Tuning a minibinder against an HD domain-containing protein

Our target was an HD domain-containing protein, with this sequence: MLQVERQLKDIIVSIMAPDPAHDINHIERVVTSAKAFAIQEGASLDIVIPAAWLHDCVSLPKNHPDRHLGSQFAAKQAITYLKSINYPERFYADIEHAIEAHSYSANIDIKTIEAAVVQDADRIDALGAIGIARCIQVGTTFGASLYSNDDPFCDHRQYDDKHFSVDHFYNKLFKLKDTMNTKAAEKEAQIRTEYMKGFLAQLQNEISV

The starting binder was a 64-residue minibinder: REEVKKALQAIIKEYGTEQDLEFFDDMFDIFFEAHPDSDDDEVVASFLELFLIFLAQILRRRRQ

Modelled complex:
Amino acid sequence: MLQVERQLKDIIVSIMAPDPAHDINHIERVVTSAKAFAIQEGASLDIVIPAAWLHDCVSLPKNHPDRHLGSQFAAKQAITYLKSINYPERFYADIEHAIEAHSYSANIDIKTIEAAVVQDADRIDALGAIGIARCIQVGTTFGASLYSNDDPFCDHRQYDDKHFSVDHFYNKLFKLKDTMNTKAAEKEAQIRTEYMKGFLAQLQNEISV
Amino acid sequence: REEVKKALQAIIKEYGTEQDLEFFDDMFDIFFEAHPDSDDDEVVASFLELFLIFLAQILRRRRQ
Repeated sequence: MLQVERQLKDIIVSIMAPDPAHDINHIERVVTSAKAFAIQEGASLDIVIPAAWLHDCVSLPKNHPDRHLGSQFAAKQAITYLKSINYPERFYADIEHAIEAHSYSANIDIKTIEAAVVQDADRIDALGAIGIARCIQVGTTFGASLYSNDDPFCDHRQYDDKHFSVDHFYNKLFKLKDTMNTKAAEKEAQIRTEYMKGFLAQLQNEISV
Repeated sequence: REEVKKALQAIIKEYGTEQDLEFFDDMFDIFFEAHPDSDDDEVVASFLELFLIFLAQILRRRRQ
């Protein structure tokens, strides 16, 4: 398995855009989470590890009209890479399914525990300390403010993620724990969500007199 | 549609591998199954954007 992971990492690095360290760090976190969830859930590492390494091998721009096909393209491309390293063919169908179904928004029925683990591992990266950092980074790309001066924590208004980064915590991130597929991921998501609530509580102390 | 496919396959054959051609054929089939009206200029333009993304991957890999 270590040899296979080195081969898969080399493939991903070879096809990534000019800043591979930023994207590769996300993938390495997903692989780490997927291994941990797979062990707890009894999922096959022979399926989970390649699927986690290759799940983002096709990445379409967020504004692309066919972005919803991205996971299907990634699944097909991943199989070509598995062939290039002579990975055992008996795992291909389950790896393809795990990659195809990994995108929550693709709304493809999850048929295996391996696919459930990979989807959960990808989504858990939106939570916890890394989730806070990523949320703020994404808000910056939209020109969002950190929080609303009038109602920083959405006590009396509708969520507006495009204008206020803190709103995204309530509108999406705090709900992710309720849509995990595995008990292992649900447990980790609850821990990460409590960390994020602690961050907001401290933020409230800092912006209140 | 078939003329565009053959032209793009020729480009993949020049710069890529047999596996790259296999993926191109899958990508082509997936895309046009999702877009039944393949004669629409906007549909063809959208596919060419996907192709350029894939071609960029091939070229980056060759520079490694």

The site combined a helical stretch of the target, from Leu69 to Lys83, with the loop from Cys57 to Asp66 and a patch from Ser14 to Ala17. The binder's second helix lay mostly along the helical stretch, while its third helix covered the loop and the patch. Every structure and every effect on binding that follows came from computation, and none was measured.

1. With F31N introduced, the binder's predicted affinity fell sharply. Phe31, in the second helix, had rested against the target's Asp66, and with asparagine there the binder could not be placed reliably. A small polar amide probably could not replace the ring's packing. The starting design remained the running best.

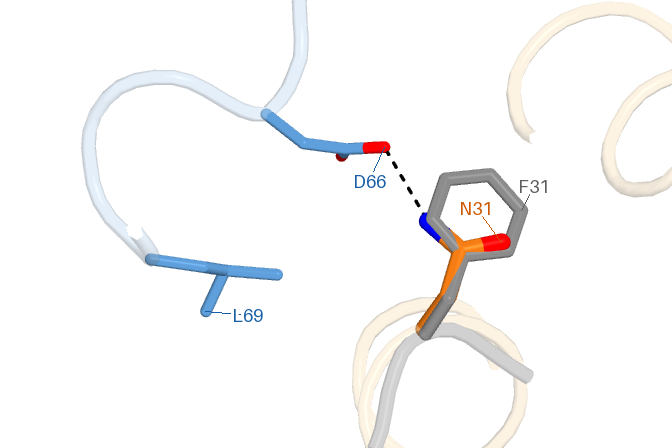
F31N near target Asp66 and Leu69, with the old side chain in gray, the new one in orange and target residues in blue. Here and below, any dashes link polar atoms that lie close in one sampled model; the text counts only contacts that most of the models share.

2. F23L appeared highly detrimental to predicted binding. The binder's Phe23, also in the second helix, had lain against target Phe73, Lys76 and Gln77. Leucine kept the position nonpolar but yielded no dependable model of the complex, suggesting that hydrophobicity alone was not enough.

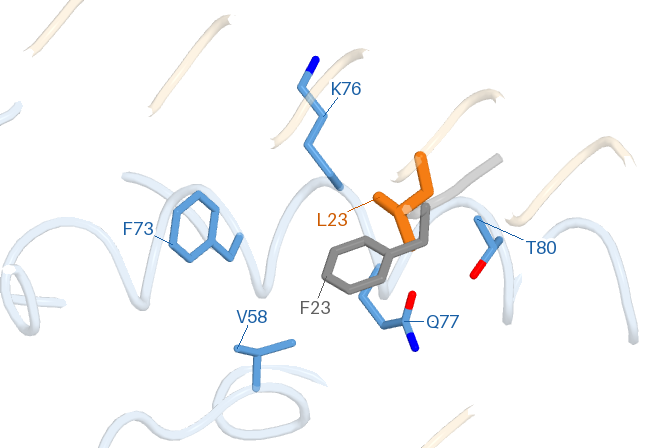
F23L beside target Phe73, Lys76 and Gln77.

3. F23N was predicted to render the binder far less potent than the running best. An amide replaced the ring that had met target Phe73, Lys76 and Gln77, and the binding arrangement again became uncertain. Asparagine was plausibly a poor partner for an aromatic ring and the hydrocarbon stem of a lysine.

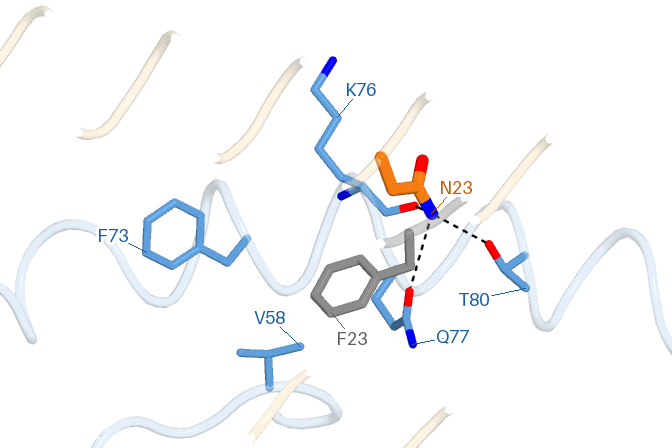
F23N beside target Phe73, Lys76 and Gln77.

4. Applied to this binder, D26N was predicted to be very detrimental. Asp26, in the second helix, had leaned on the target's Lys76, whereas the asparagine design had no well-defined placement. The side chains are nearly the same size, so the lost negative charge may have mattered, although no salt bridge had been modelled there.

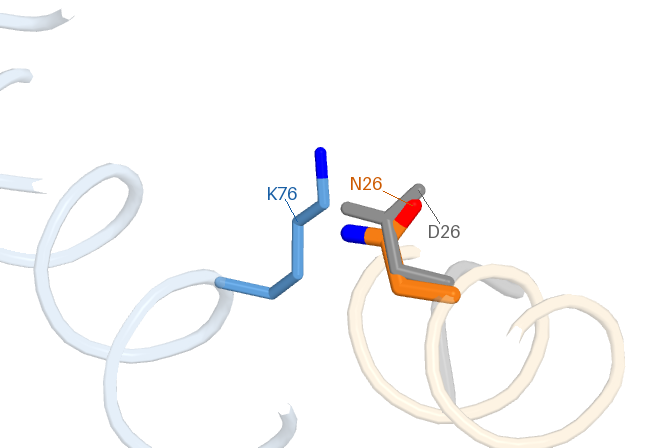
D26N next to target Lys76.

5. Once M27R was made, the modelled interaction was undermined. The binder's Met27 had touched target Phe73. Arginine kept that contact, reached target Val58 and hydrogen-bonded to Gln77. Nearby binder residues gained contacts too, but Glu22 lost its salt bridge to target Lys83, and Phe23 left target Phe73 and Lys76. Those losses along the second helix apparently outweighed the gains.

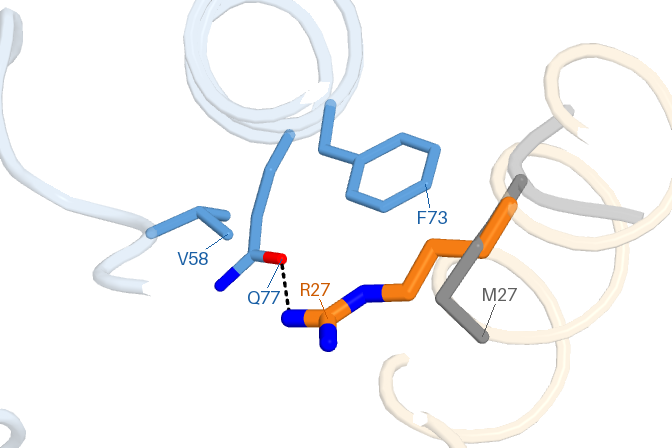
M27R among target Val58, Phe73 and Gln77.

6. With Q19E introduced, the computed affinity fell. Glutamate sat against target Thr80, as glutamine had. Over in the binder's third helix, however, Gln57 lost its hydrogen bonds to target Cys57 and Gln77, and Arg60 lost its bond to target Met16. The added charge may have shifted how the binder sat.

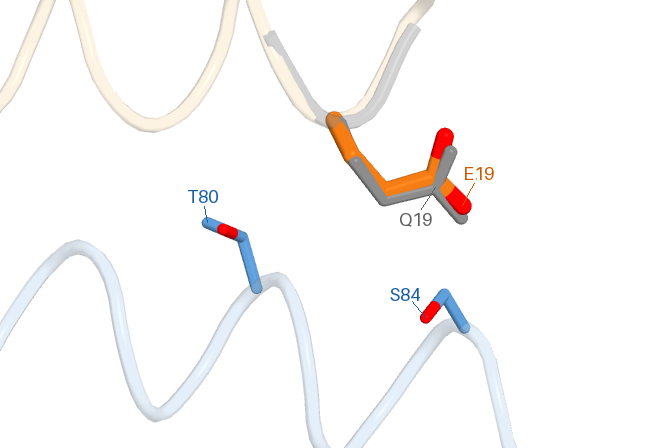
Q19E near target Thr80 and Ser84.

7. L50I appeared beneficial to predicted binding. In the third helix, isoleucine met target Leu60, His64 and Phe73, just as leucine had. Elsewhere, the binder's Arg60 gained packing against target Ile15, and its Gln19 moved from target Thr80 to Ser84. Branching closer to the backbone may have suited this largely nonpolar patch. This design became the running best.

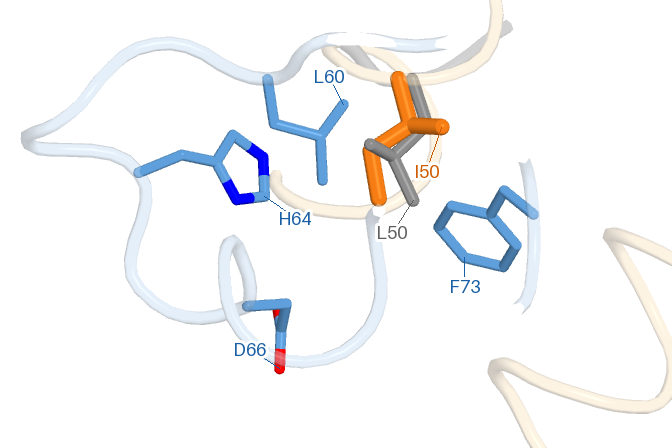
L50I among target Leu60, His64, Asp66 and Phe73.

8. Q19G was predicted to render the binder more potent than the running best. Its Gln19 had rested on target Ser84, while glycine only grazed Thr80. Since glutamate had fared poorly here, this edge of the second helix perhaps settled more easily without a long polar side chain. Q19G was carried forward with L50I.

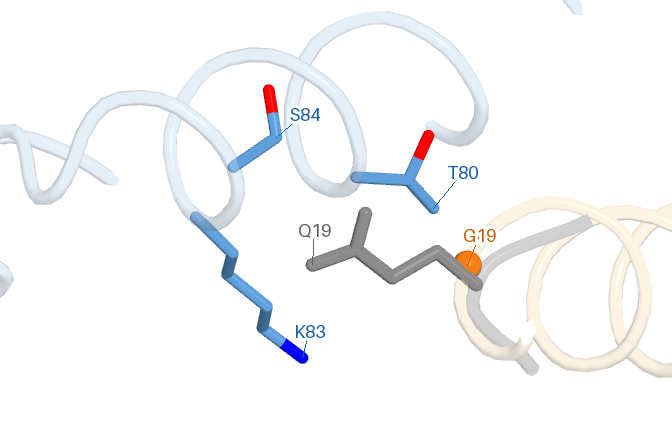
Q19G near target Thr80, Lys83 and Ser84.

9. R61L was predicted to be detrimental to binding. In the running best, Arg61 of the third helix touched target Ile15, hydrogen-bonded to Tyr81 and shared a backbone hydrogen bond with Ser14. Leucine retained only the Ile15 contact, and the binder's Gln64 also came away from target Ser14. Arginine's reach and polar tip seemed to matter, and it stayed.

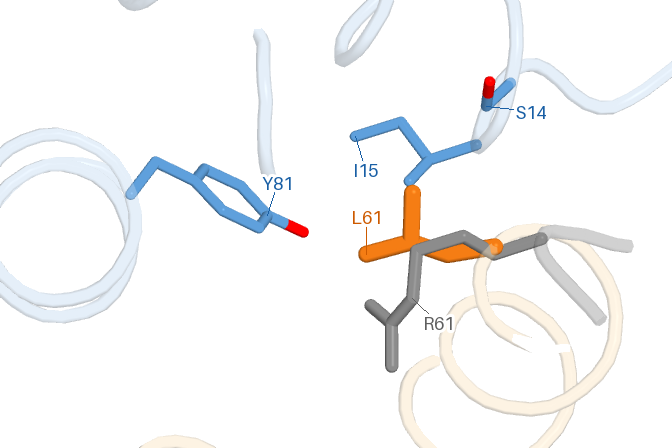
R61L beside target Ser14, Ile15 and Tyr81.

10. Once R1M was made, the computed interaction was strengthened. Neither arginine nor methionine at the binder's amino terminus made lasting contact with the target, so the contacts did not explain the gain. R1M joined L50I and Q19G in the running best.

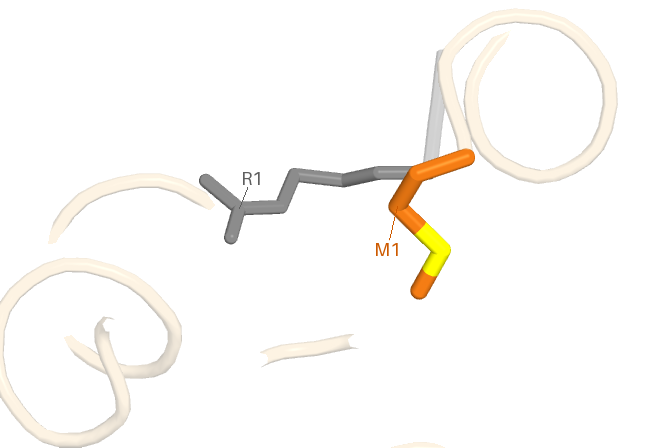
R1M, with no target residue close enough to be drawn.

11. With I30Y introduced, the predicted affinity dropped steeply. Like isoleucine, tyrosine contacted target Gln72, Phe73 and Lys76, and the binder's Phe31 even gained contacts with target Leu69 and Phe73. But binder Glu22, Asp26 and Ala34 lost their packing against target Thr80, Lys76 and Leu69, respectively. The larger ring probably disturbed the seating of the second helix.

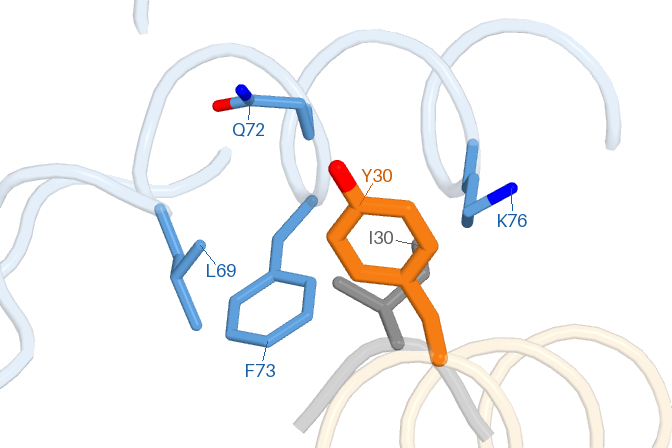
I30Y among target Leu69, Gln72, Phe73 and Lys76.

12. F23R appeared severely detrimental to modelled binding. Where phenylalanine had fitted against target Phe73, Lys76 and Gln77, arginine left no trustworthy picture of the complex. A positive charge so near the target's Lys76 may have compounded the loss of the ring.

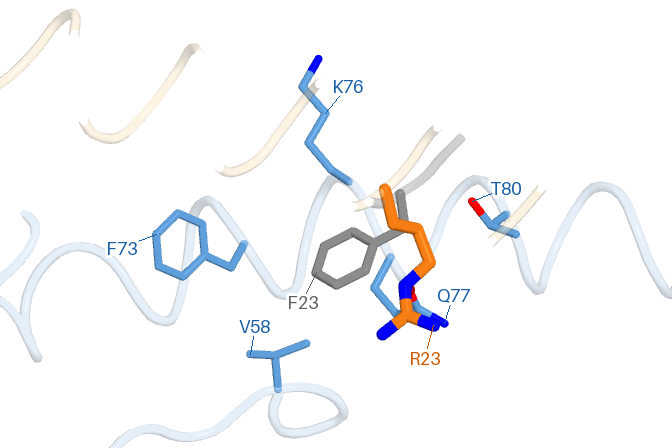
F23R beside target Phe73, Lys76 and Gln77.

13. F23A was expected to leave the binder less potent than the running best. Alanine still touched target Gln77 but no longer reached Phe73 or Lys76. The binder's His35 also lost packing against target Asp66, and its Gln57 lost the hydrogen bond to target Gln77. The setback was milder than those with leucine, asparagine or arginine, so a gap here may have been easier to tolerate than an ill-matched side chain.

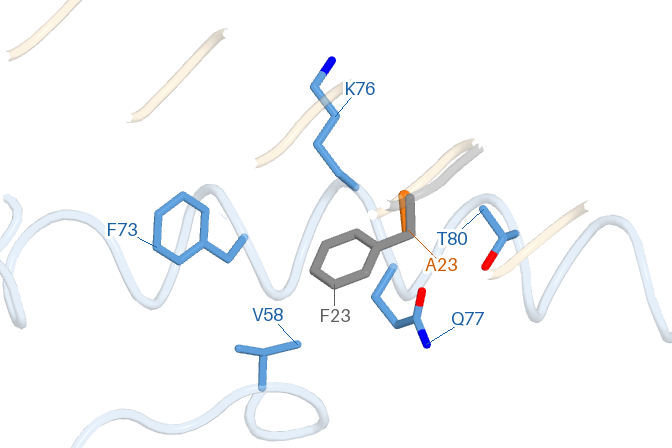
F23A beside target Phe73, Lys76 and Gln77.

14. Applied to the running best, Q57G was predicted to be highly detrimental. The binder's Gln57 had touched target Ile15 and hydrogen-bonded to the Cys57 backbone and to Gln77, linking separate parts of the site. Glycine held none of these, and binder Arg60 lost much of its contact with target Ile15 and Met16. Glycine's flexibility may also have loosened the third helix.

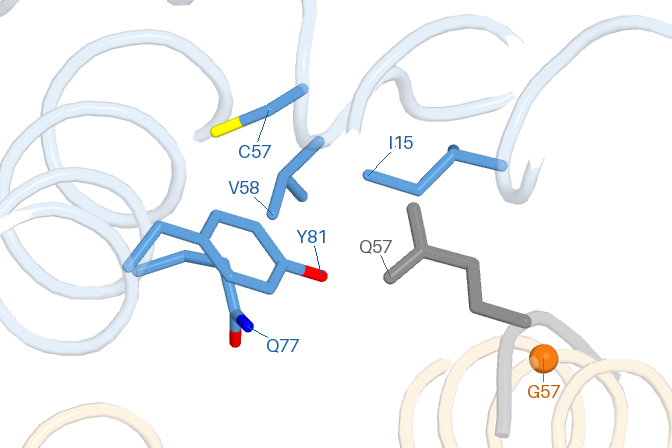
Q57G among target Ile15, Cys57 and Gln77.

15. Once A34R was made, the predicted interaction remained about as strong as in the running best. Arginine kept alanine's contact with target Leu69 and added a hydrogen bond to Gln72. At this end of the second helix, that bond may only have repaid the cost of ordering a long side chain and displacing water. The change was not kept.

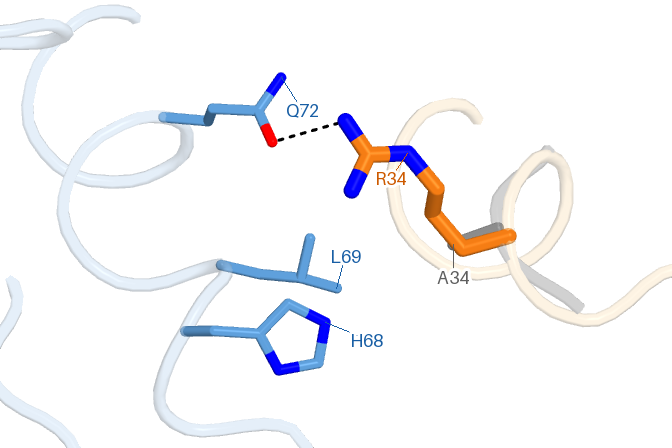
A34R near target His68, Leu69 and Gln72.

16. With R60K introduced, the modelled affinity fell. The binder's Arg60 had lain across target Ile15, Met16 and Ala17, hydrogen-bonding to the backbones of Ile15 and Met16. Lysine kept only the bond to Met16. Binder Arg61 also lost its bonds to target Ser14 and Tyr81, and binder Glu22 left target Thr80. With the charge unchanged, the likely difference was arginine's broad guanidinium group, which can donate hydrogen bonds in several directions.

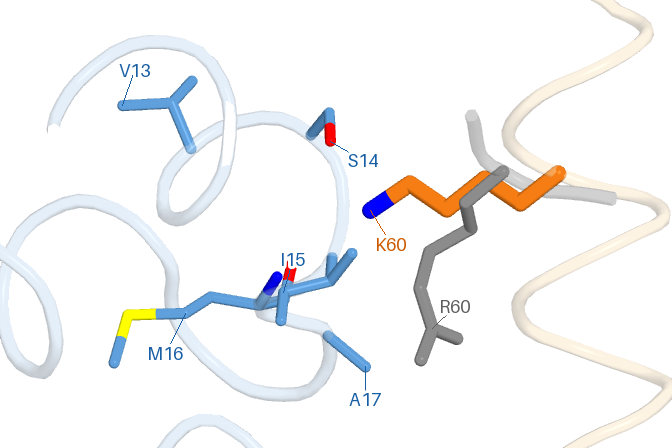
R60K beside target Ser14, Ile15, Met16 and Ala17.

The best design overall carried R1M/Q19G/L50I. It had a confidently modelled interface and was predicted to bind far better than the start.

Its sequence was: MEEVKKALQAIIKEYGTEGDLEFFDDMFDIFFEAHPDSDDDEVVASFLEIFLIFLAQILRRRRQ

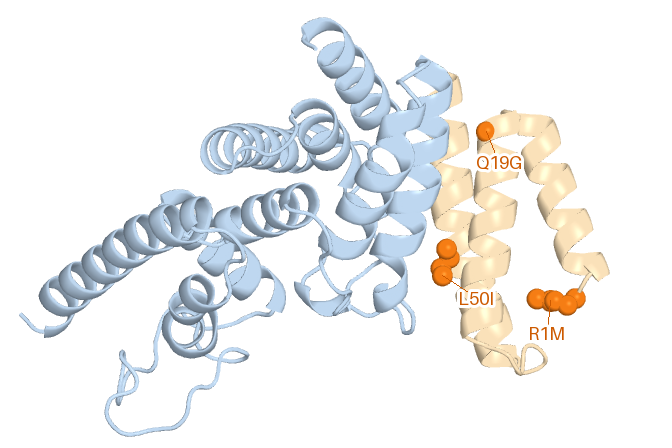
The whole final complex, with the target in pale blue, the binder in pale orange and the side chains that differ from the start as orange spheres.

So what did this target want from a binder? On the binder's second helix, the predictions favored aromatic Phe23 and nonpolar Met27 and Ile30 around the target's Phe73, along with a ring at position 31 and acidic Asp26 beside target Lys76. On the third helix, they favored isoleucine over leucine at 50, a bridging glutamine at 57, and arginines at 60 and 61 to engage the target's backbone around Ile15 and its Tyr81. Glycine was preferred at binder position 19 and, for no evident reason, methionine at 1.

The predictions argued against replacing the binder's Phe23 or Phe31, neutralizing its Asp26, adding charge at 19 or 27, putting a bulky ring at 30, or shortening the hydrogen-bonding side chains at 57, 60 and 61. Extra hydrogen bonds from positions 27 and 34 brought no predicted gain, so a new contact was best judged together with what happened to the rest of the interface.